The target is a site-specific integrase from Gammaproteobacteria.

Target sequence: MAKFAKPAKQAASVMKSLQGTHIRSVGTVRNYEQRLVRITAYLQEHRLGSLREMTPARALEYLRHRAIIVGQKTLDMERQALQAMMQHVTHQLTPGQTLECWR

Starting minibinder sequence: MSASEREELLAAFRELKETVRRHPELVSRLSESSRSLLSFILDAPDEVLERLENEPGSEDAEEAFRNYSRHVPELLRSLRIFIARNQ

Here is the predicted structure of the unmutated complex.
């Protein structure tokens, strides 16, 4: 059974890898990091692996379930953070692919 | 959120939780997707209710409460039907 770093460390690692992208707002960086901490905690609680290993299919399942217990604003922020990670850090989404349209 | 709406949600949630507790073998036979959704809903009520208390006036928190309040009774009904068919 693999052991993973704490959620805050995993999220910070992803955000460090996002440096040099076109994300220019400190507020956006902080917002994404906060969302990724929560997402990583969820993955650890359910033994679903590390943040960087999260697939688009798993991310969509997460978002569909989150829609039941959060509002649209929170859901959009979580989707945007996952999109940024999967497009620019893990490269699991190609340019032009979005989580809303991923199949 | 009225006190009546909160109490109705908590009553439905308690019934859902008790139903799951009473039928662990049938719950284990649900699809992976259904078990994941059930787990998500069973873990959520503190988050939903605490947000209403901690973020007064938040439209996002109220939307979350309305969404959750709609889904819990529906899931309870579906689970009861599944149990009745498999006993």

Every structure and outcome here is a computational prediction, and nothing has been measured in an experiment.

Q: Round 1 begins with the starting design as the template, meaning the best design so far. The binder's A44, on helix 3, rests against target I69. What does the swap A44->S do?

A: It is predicted to strengthen binding greatly, and S44 enters the template. Serine rests against the same isoleucine, adding a hydroxyl but little bulk. No new interaction appears, so the contacts leave the gain unexplained.

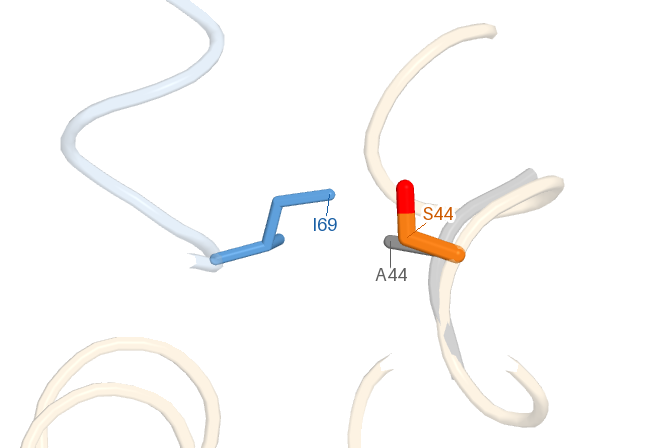
A44->S beside target I69, with the old side chain in gray, the new one in orange and the target's residues in blue. Here and below, any dashes link polar atoms that lie close in one sampled model; the description keeps to bonds found in a majority of the models.

Q: Round 2 pairs S44->K with D60->F. S44 touches target I69, while D60, on helix 4, hydrogen-bonds to the target backbone at G71, K73 and T74, and to the T74 side chain. How does the pair fare?

A: This variant is expected to be a far weaker binder, and it has no reliable placement on the target. Phenylalanine's side chain cannot accept the hydrogen bonds that aspartate does, a plausible cause, though the long, charged lysine may share the blame.

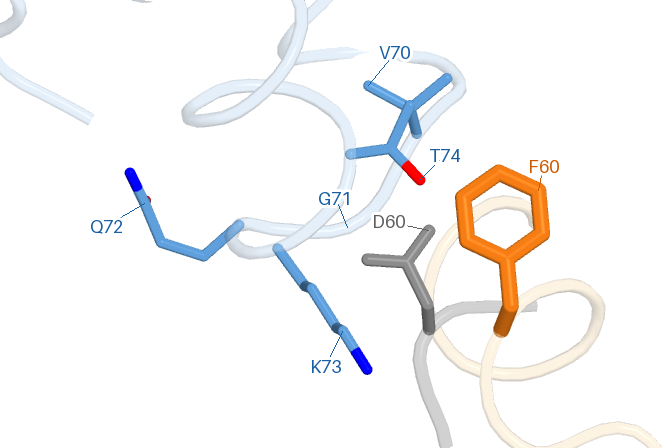
D60->F, overlaid on the template's pose, with target V70, G71, Q72, K73 and T74.

Q: The binder's S44 and V48 both lie against target I69. What happens when round 3 makes S44->K and V48->A?

A: Binding is predicted to weaken sharply, and no dependable bound arrangement emerges. Lysine may crowd the target's isoleucine while alanine withdraws nonpolar surface from it, but the two effects cannot be separated.

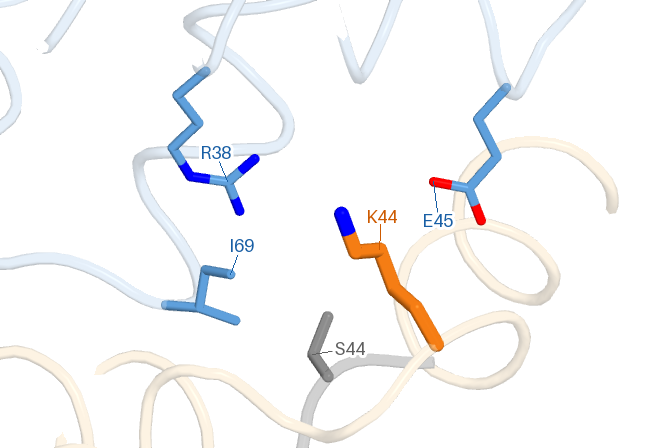
S44->K, overlaid on the template's pose, with target R38, E45 and I69.

Q: The binder's Y68, on helix 4, leans on target I69 and shares a backbone-to-backbone hydrogen bond with target I68. Round 4 removes its hydroxyl through Y68->F. Does that matter?

A: Yes, the swap is predicted to impair binding, so tyrosine stays. F68 keeps both interactions, and binder L37 even settles against target H65. The contacts therefore do not reveal why the hydroxyl is preferred.

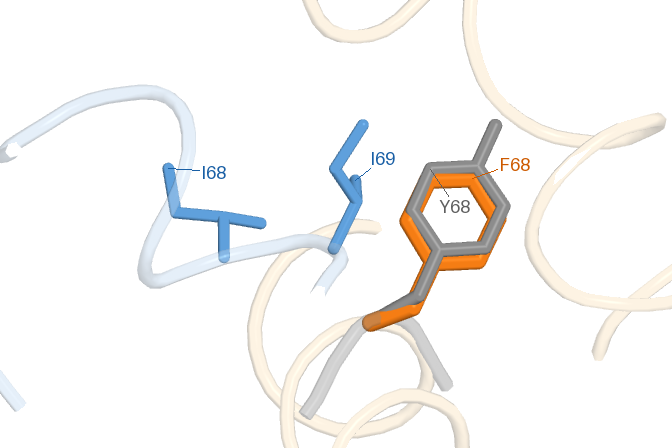
Y68->F with target I68 and I69.

Q: Round 5 combines L37->Y, E47->Q, D60->Q and A64->V. On helix 3, L37 grazes target H65 and I68, and E47 forms salt bridges with target R38 and R66. On helix 4, D60 holds the target's G71 to T74 stretch, and A64 meets target I69 and V70. What follows?

A: Together the swaps are predicted to impair binding severely, leaving the binder's position uncertain. Neutralizing two acids may undo the salt bridges and disturb the backbone hydrogen bonds, and valine may be too bulky. No single swap can be blamed.

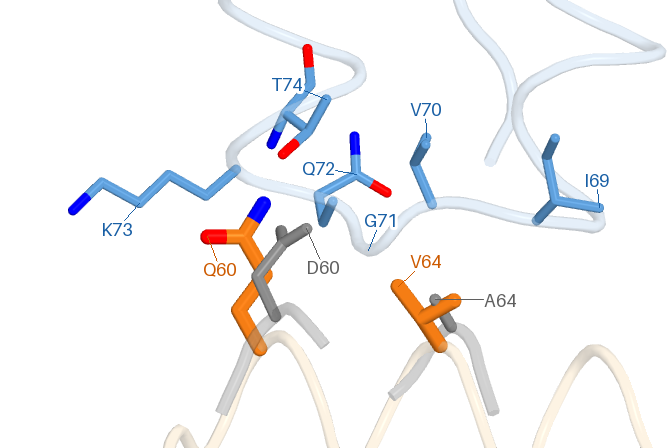
D60->Q and A64->V, overlaid on the template's pose, with target I69 through T74.

Q: Round 6 brings R51->L, D60->F, E63->K and N67->Q. R51 brushes target V70, G71 and T74, in the region D60 bonds to. E63 touches target G71 and hydrogen-bonds to the backbone of target Q72, while N67 touches target I68 and bonds to the backbone of target A67. Where does this lead?

A: To what is expected to be a much weaker binder, with no trustworthy pose. Exposed backbone needs precisely placed partners, and replacing three of them at once probably breaks that fit.

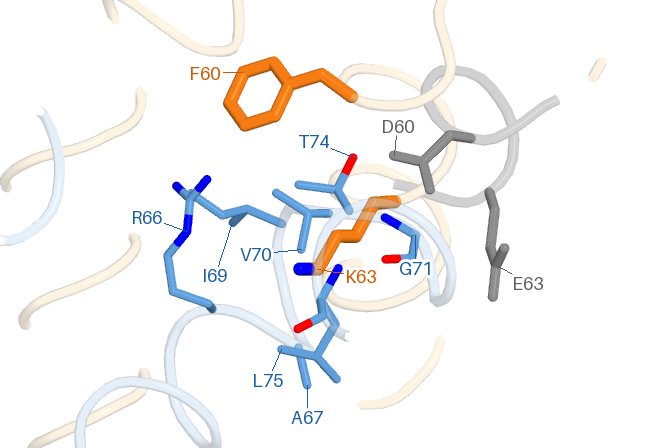
D60->F and E63->K, overlaid on the template's pose, with target residues including A67, V70, G71 and T74.

Q: In round 7, E47->K accompanies Y68->F. E47 pairs with target R38 and R66, and Y68 contacts target I68 and I69. What is the effect?

A: The pair is predicted to weaken binding greatly, and the model cannot place the binder with confidence. Y68->F alone costs less and keeps its pose, which points to the charge reversal. A lysine facing two arginines would likely turn attraction into repulsion.

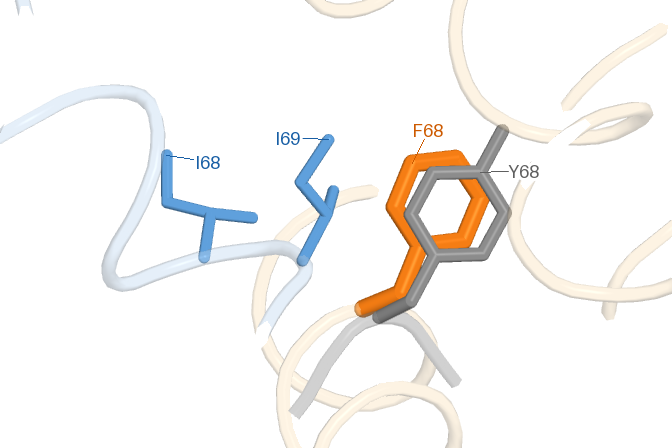
Y68->F with target I68 and I69.

Q: Round 8 tries F40->T, D60->T, A64->M and H71->L. The binder's F40 covers target H65 and I69, and its D60 bonds to target G71, K73 and T74. Its A64 meets target I69 and V70, and its H71 lies on target I68. How does this set do?

A: Binding is predicted to be badly impaired, with no credible complex. Losing an aromatic ring, losing a carboxylate and putting a long methionine in an alanine's space could each contribute. The part played by H71->L is unknown.

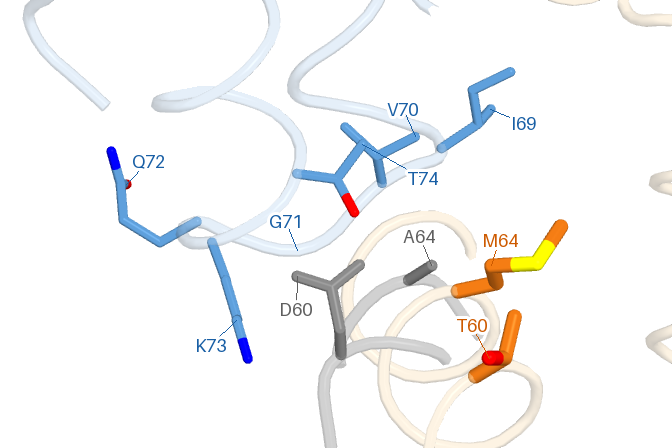
D60->T and A64->M, overlaid on the template's pose, with target I69 through T74.

Q: Round 9 makes L26->E, L37->H, S44->A and N67->R. L26, on helix 2, has no lasting target contact. L37 skims target H65 and I68, S44 touches target I69, and N67 contacts target I68 and the backbone of target A67. Which way does it go?

A: The variant is expected to be a far weaker binder. E26 stays out of contact, H37 presses on target H65, and A44 still meets target I69. R67 bonds to the backbone of target A67 and V70 but no longer rests on target I68. Undoing the helpful swap of round 1 may explain part of the loss, and new contacts evidently do not guarantee a better prediction.

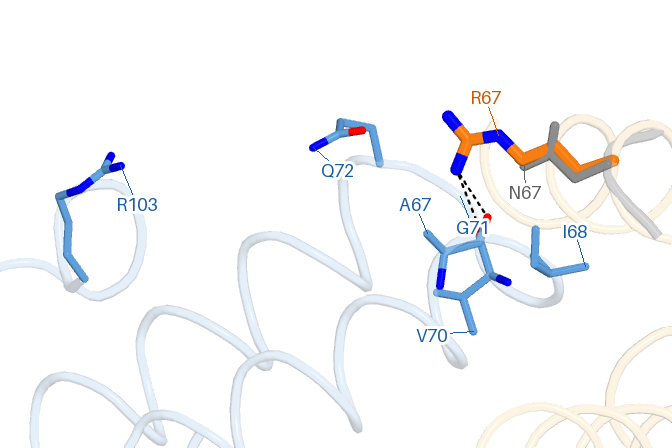
N67->R with target A67, I68, V70, G71, Q72 and R103.

Q: Round 10 changes neighbors on helix 3 with L37->T and F40->V. L37 only grazes target H65 and I68, while F40 lies across target H65 and I69. What do these smaller side chains do?

A: They are predicted to improve binding, and both join the template. T37 hydrogen-bonds to target R64, and V40 keeps contact with target H65 but leaves target I69. Binder N67 also stops resting on target I68. Trading a loosely engaged leucine for a polar partner may outweigh those losses, though neither swap is tested alone.

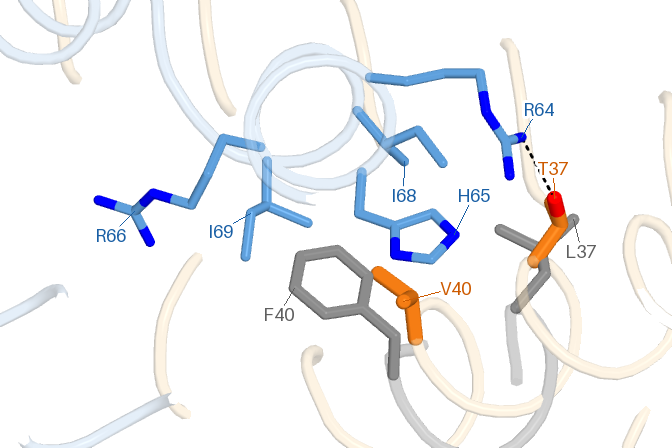
F40->V and L37->T with target R64, H65, R66, I68 and I69.

Q: In this template, the binder's A64 sits against V70, in a target loop. What comes of A64->L in round 11?

A: This one swap is predicted to weaken binding drastically, and no convincing pose remains. Leucine would suit a valine chemically, so size is the likely problem. Helix 4 seems to pass too close to the loop to fit it.

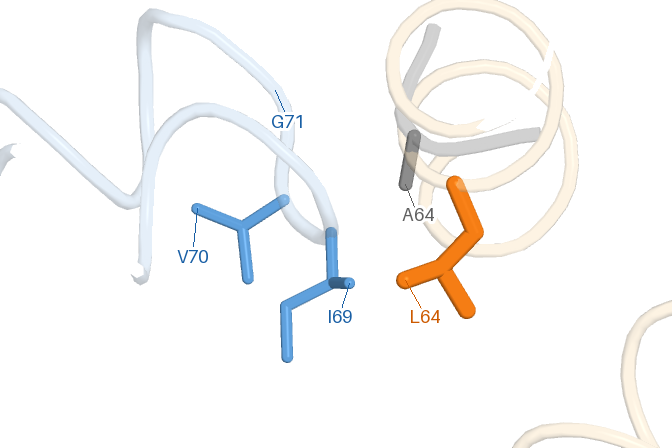
A64->L, overlaid on the template's pose, with target I69, V70 and G71.

Q: Round 12 applies S33->I, R51->E, D60->S and Y68->F. S33 lightly touches target R64, and R51 skims target V70, G71 and T74. D60 bonds to target G71, K73 and T74, and Y68 contacts target I68 and I69. What is the verdict?

A: A far weaker binder is expected, with its placement unresolved. Serine probably cannot reproduce the aspartate's hydrogen bonds, and Y68->F is unfavorable by itself in round 4. The other two swaps cannot be judged separately.

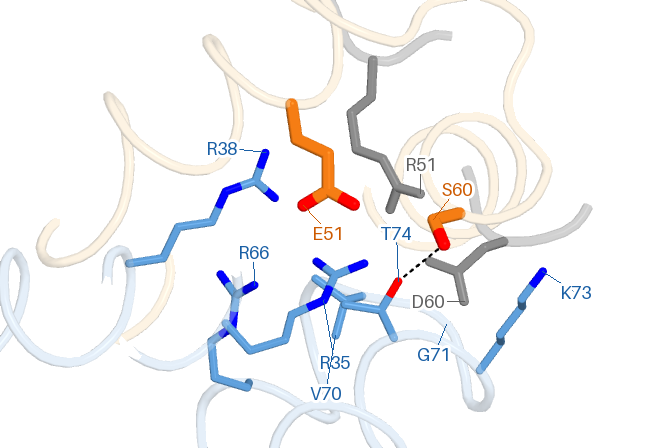
D60->S and R51->E with target residues including V70, G71, K73 and T74.

Q: The binder's V48 nestles against target I69. Round 13 adds one carbon with V48->L. How does the interface respond?

A: The swap is predicted to impair binding heavily. L48 still reaches target I69, as binder A64 now does, and binder S33 gains a hydrogen bond to target R64. However, S44 leaves target I69, E47 loses its salt bridge to target R66, and D60 loses its bond to the backbone of target K73. The longer side chain seems to nudge the binder away from its polar anchors.

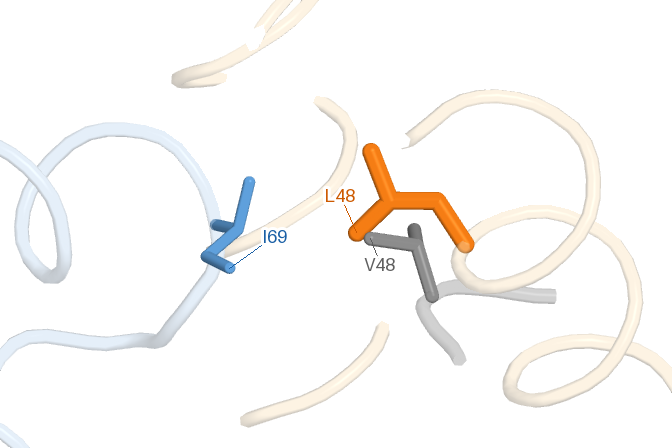
V48->L with target I69.

Q: Round 14 returns to the same valine and its contact with target I69. What about V48->Y?

A: Tyrosine is also predicted to weaken binding greatly, this time without a reliable bound structure. Its ring is probably too large for a spot that suits valine's compact, branched shape. The template keeps V48.

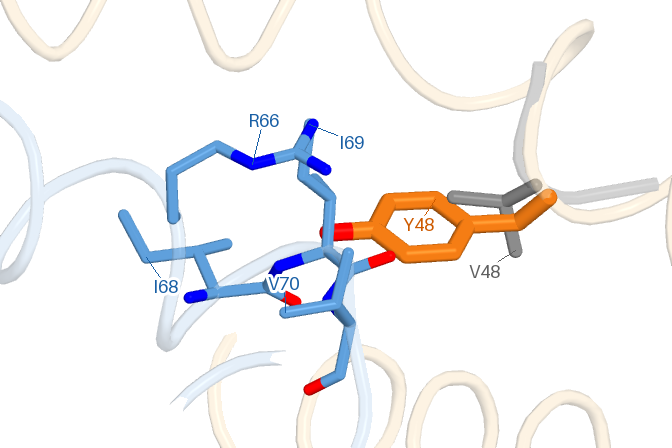
V48->Y, overlaid on the template's pose, with target R66, I68, I69 and V70.

Q: Round 15 combines S36->A, V40->F, E53->D and A64->G. S36 hydrogen-bonds to target H65, which V40 also touches. E53 has no regular target contact, and A64 rests on target V70. What results?

A: This design is expected to be a stronger binder, and all four swaps pass into the template. F40 spreads over target H65, I68 and I69. A36 only brushes target E61 and H65, G64 skims target I68 through G71, and D53 remains uninvolved.

Elsewhere on the binder, T37 bonds to target H65, R51 bonds to target T74, and E47 meets target I69 as S44 leaves it. The restored ring may cover more nonpolar surface while glycine lets helix 4 settle closer, but the credit belongs to the set.

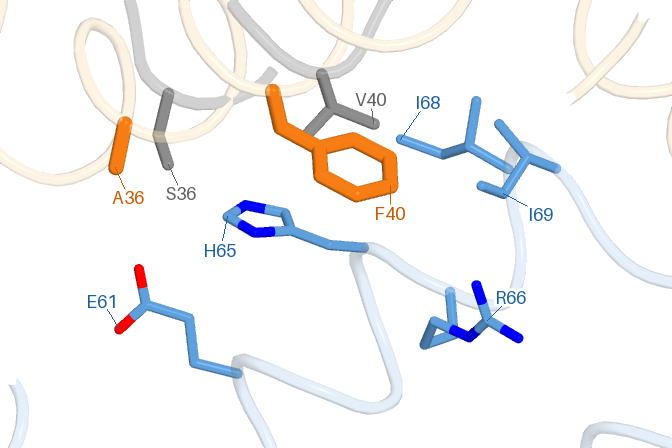
V40->F and S36->A with target E61, H65, R66, I68 and I69.

Q: Round 16 makes F40->S and E63->P. F40 covers target H65, I68 and I69, while E63 touches target G71 and bonds to the backbone of target Q72. How does this compare with the template?

A: Binding is predicted to weaken steeply, and the binder finds no well-defined position. Serine offers little of the ring's surface, while proline lacks a hydrogen-bonding side chain and may distort helix 4. Either or both could be responsible.

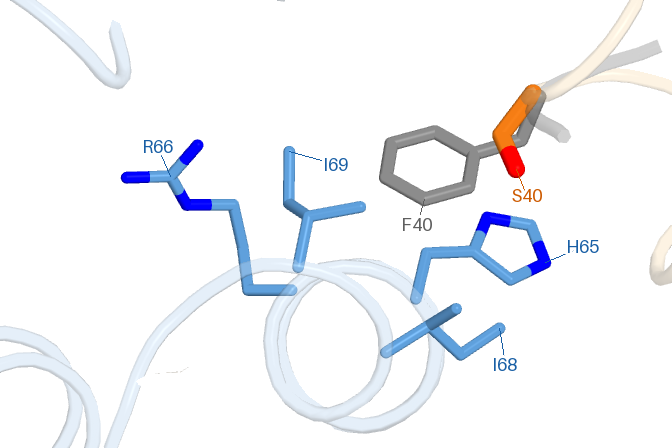
F40->S, overlaid on the template's pose, with target H65, R66, I68 and I69.

Q: Round 17 adds a hydroxyl to that same ring over target H65, I68 and I69. What does F40->Y bring?

A: Predicted binding is about the same, so the template retains F40. Y40 lies on target H65, R66 and I69, and binder S44 regains contact with target I69. Either aromatic ring appears able to cover this patch.

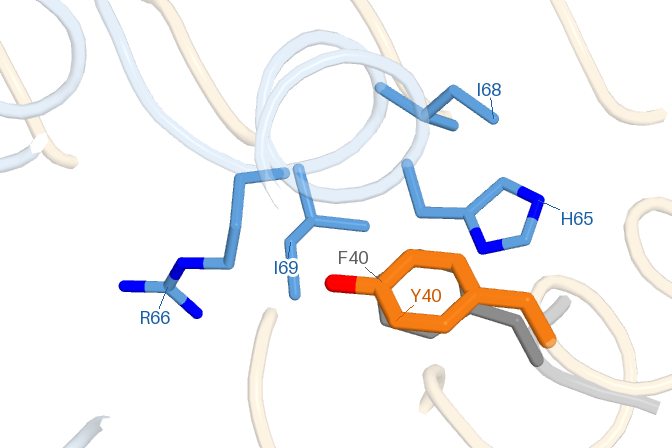
F40->Y with target H65, R66, I68 and I69.

Q: The binder's A36, on helix 3, makes only glancing contact with target E61 and H65. What happens with A36->S in round 18?

A: The swap is predicted to leave binding essentially unchanged, and A36 stays. Serine hydrogen-bonds to target E61, but a bond at the rim may do little more than replace one with water. This also suggests that S36->A is not the main source of the gain in round 15.

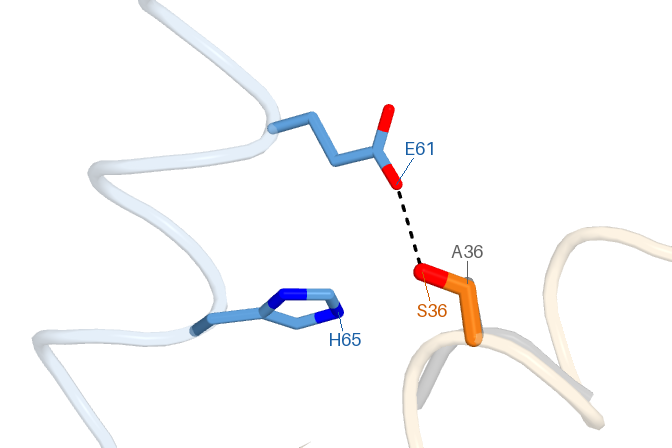
A36->S with target E61 and H65.

The best design overall comes from round 15 and is expected to be a far stronger binder than the start, with a confidently modelled interface. It carries S36->A, L37->T, A44->S, E53->D and A64->G, with position 40 back at phenylalanine.

Final sequence: MSASEREELLAAFRELKETVRRHPELVSRLSESSRATLSFILDSPDEVLERLDNEPGSEDAEEGFRNYSRHVPELLRSLRIFIARNQ

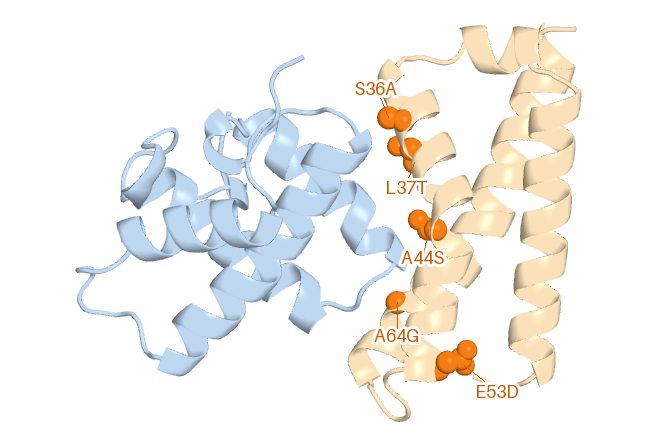
The whole final complex, with the target in pale blue, the binder in pale orange and the side chains that differ from the start as orange spheres.

So what does this target want from a binder? The predictions favor a closely fitted, largely nonpolar cover over target I68 and I69, supplied by the binder's F40, I41, V48, Y68 and H71. Valine is preferred at 48 and tyrosine at 68. Phenylalanine and tyrosine do equally well at 40, where valine also serves alongside T37. Small residues are favored nearby: serine at 44, and glycine or alanine at 64.

Around that center, the predictions favor well-placed polar groups. The binder's E47 offers an acid to target R38 and R66, and its D60 bonds to target G71, K73 and T74. Its E63 and N67 bond to target backbone, while T37 and R51 reach target H65 and T74, respectively. These positions change only in combinations, so their individual importance is inferred, although every variant that replaces E47 or D60 is predicted to bind far more weakly.

The predictions argue against removing those acids, enlarging position 48 or 64, or dropping the hydroxyl of Y68. A new contact is worth judging by what it displaces, since even one extra carbon can cost the modelled interface a salt bridge elsewhere.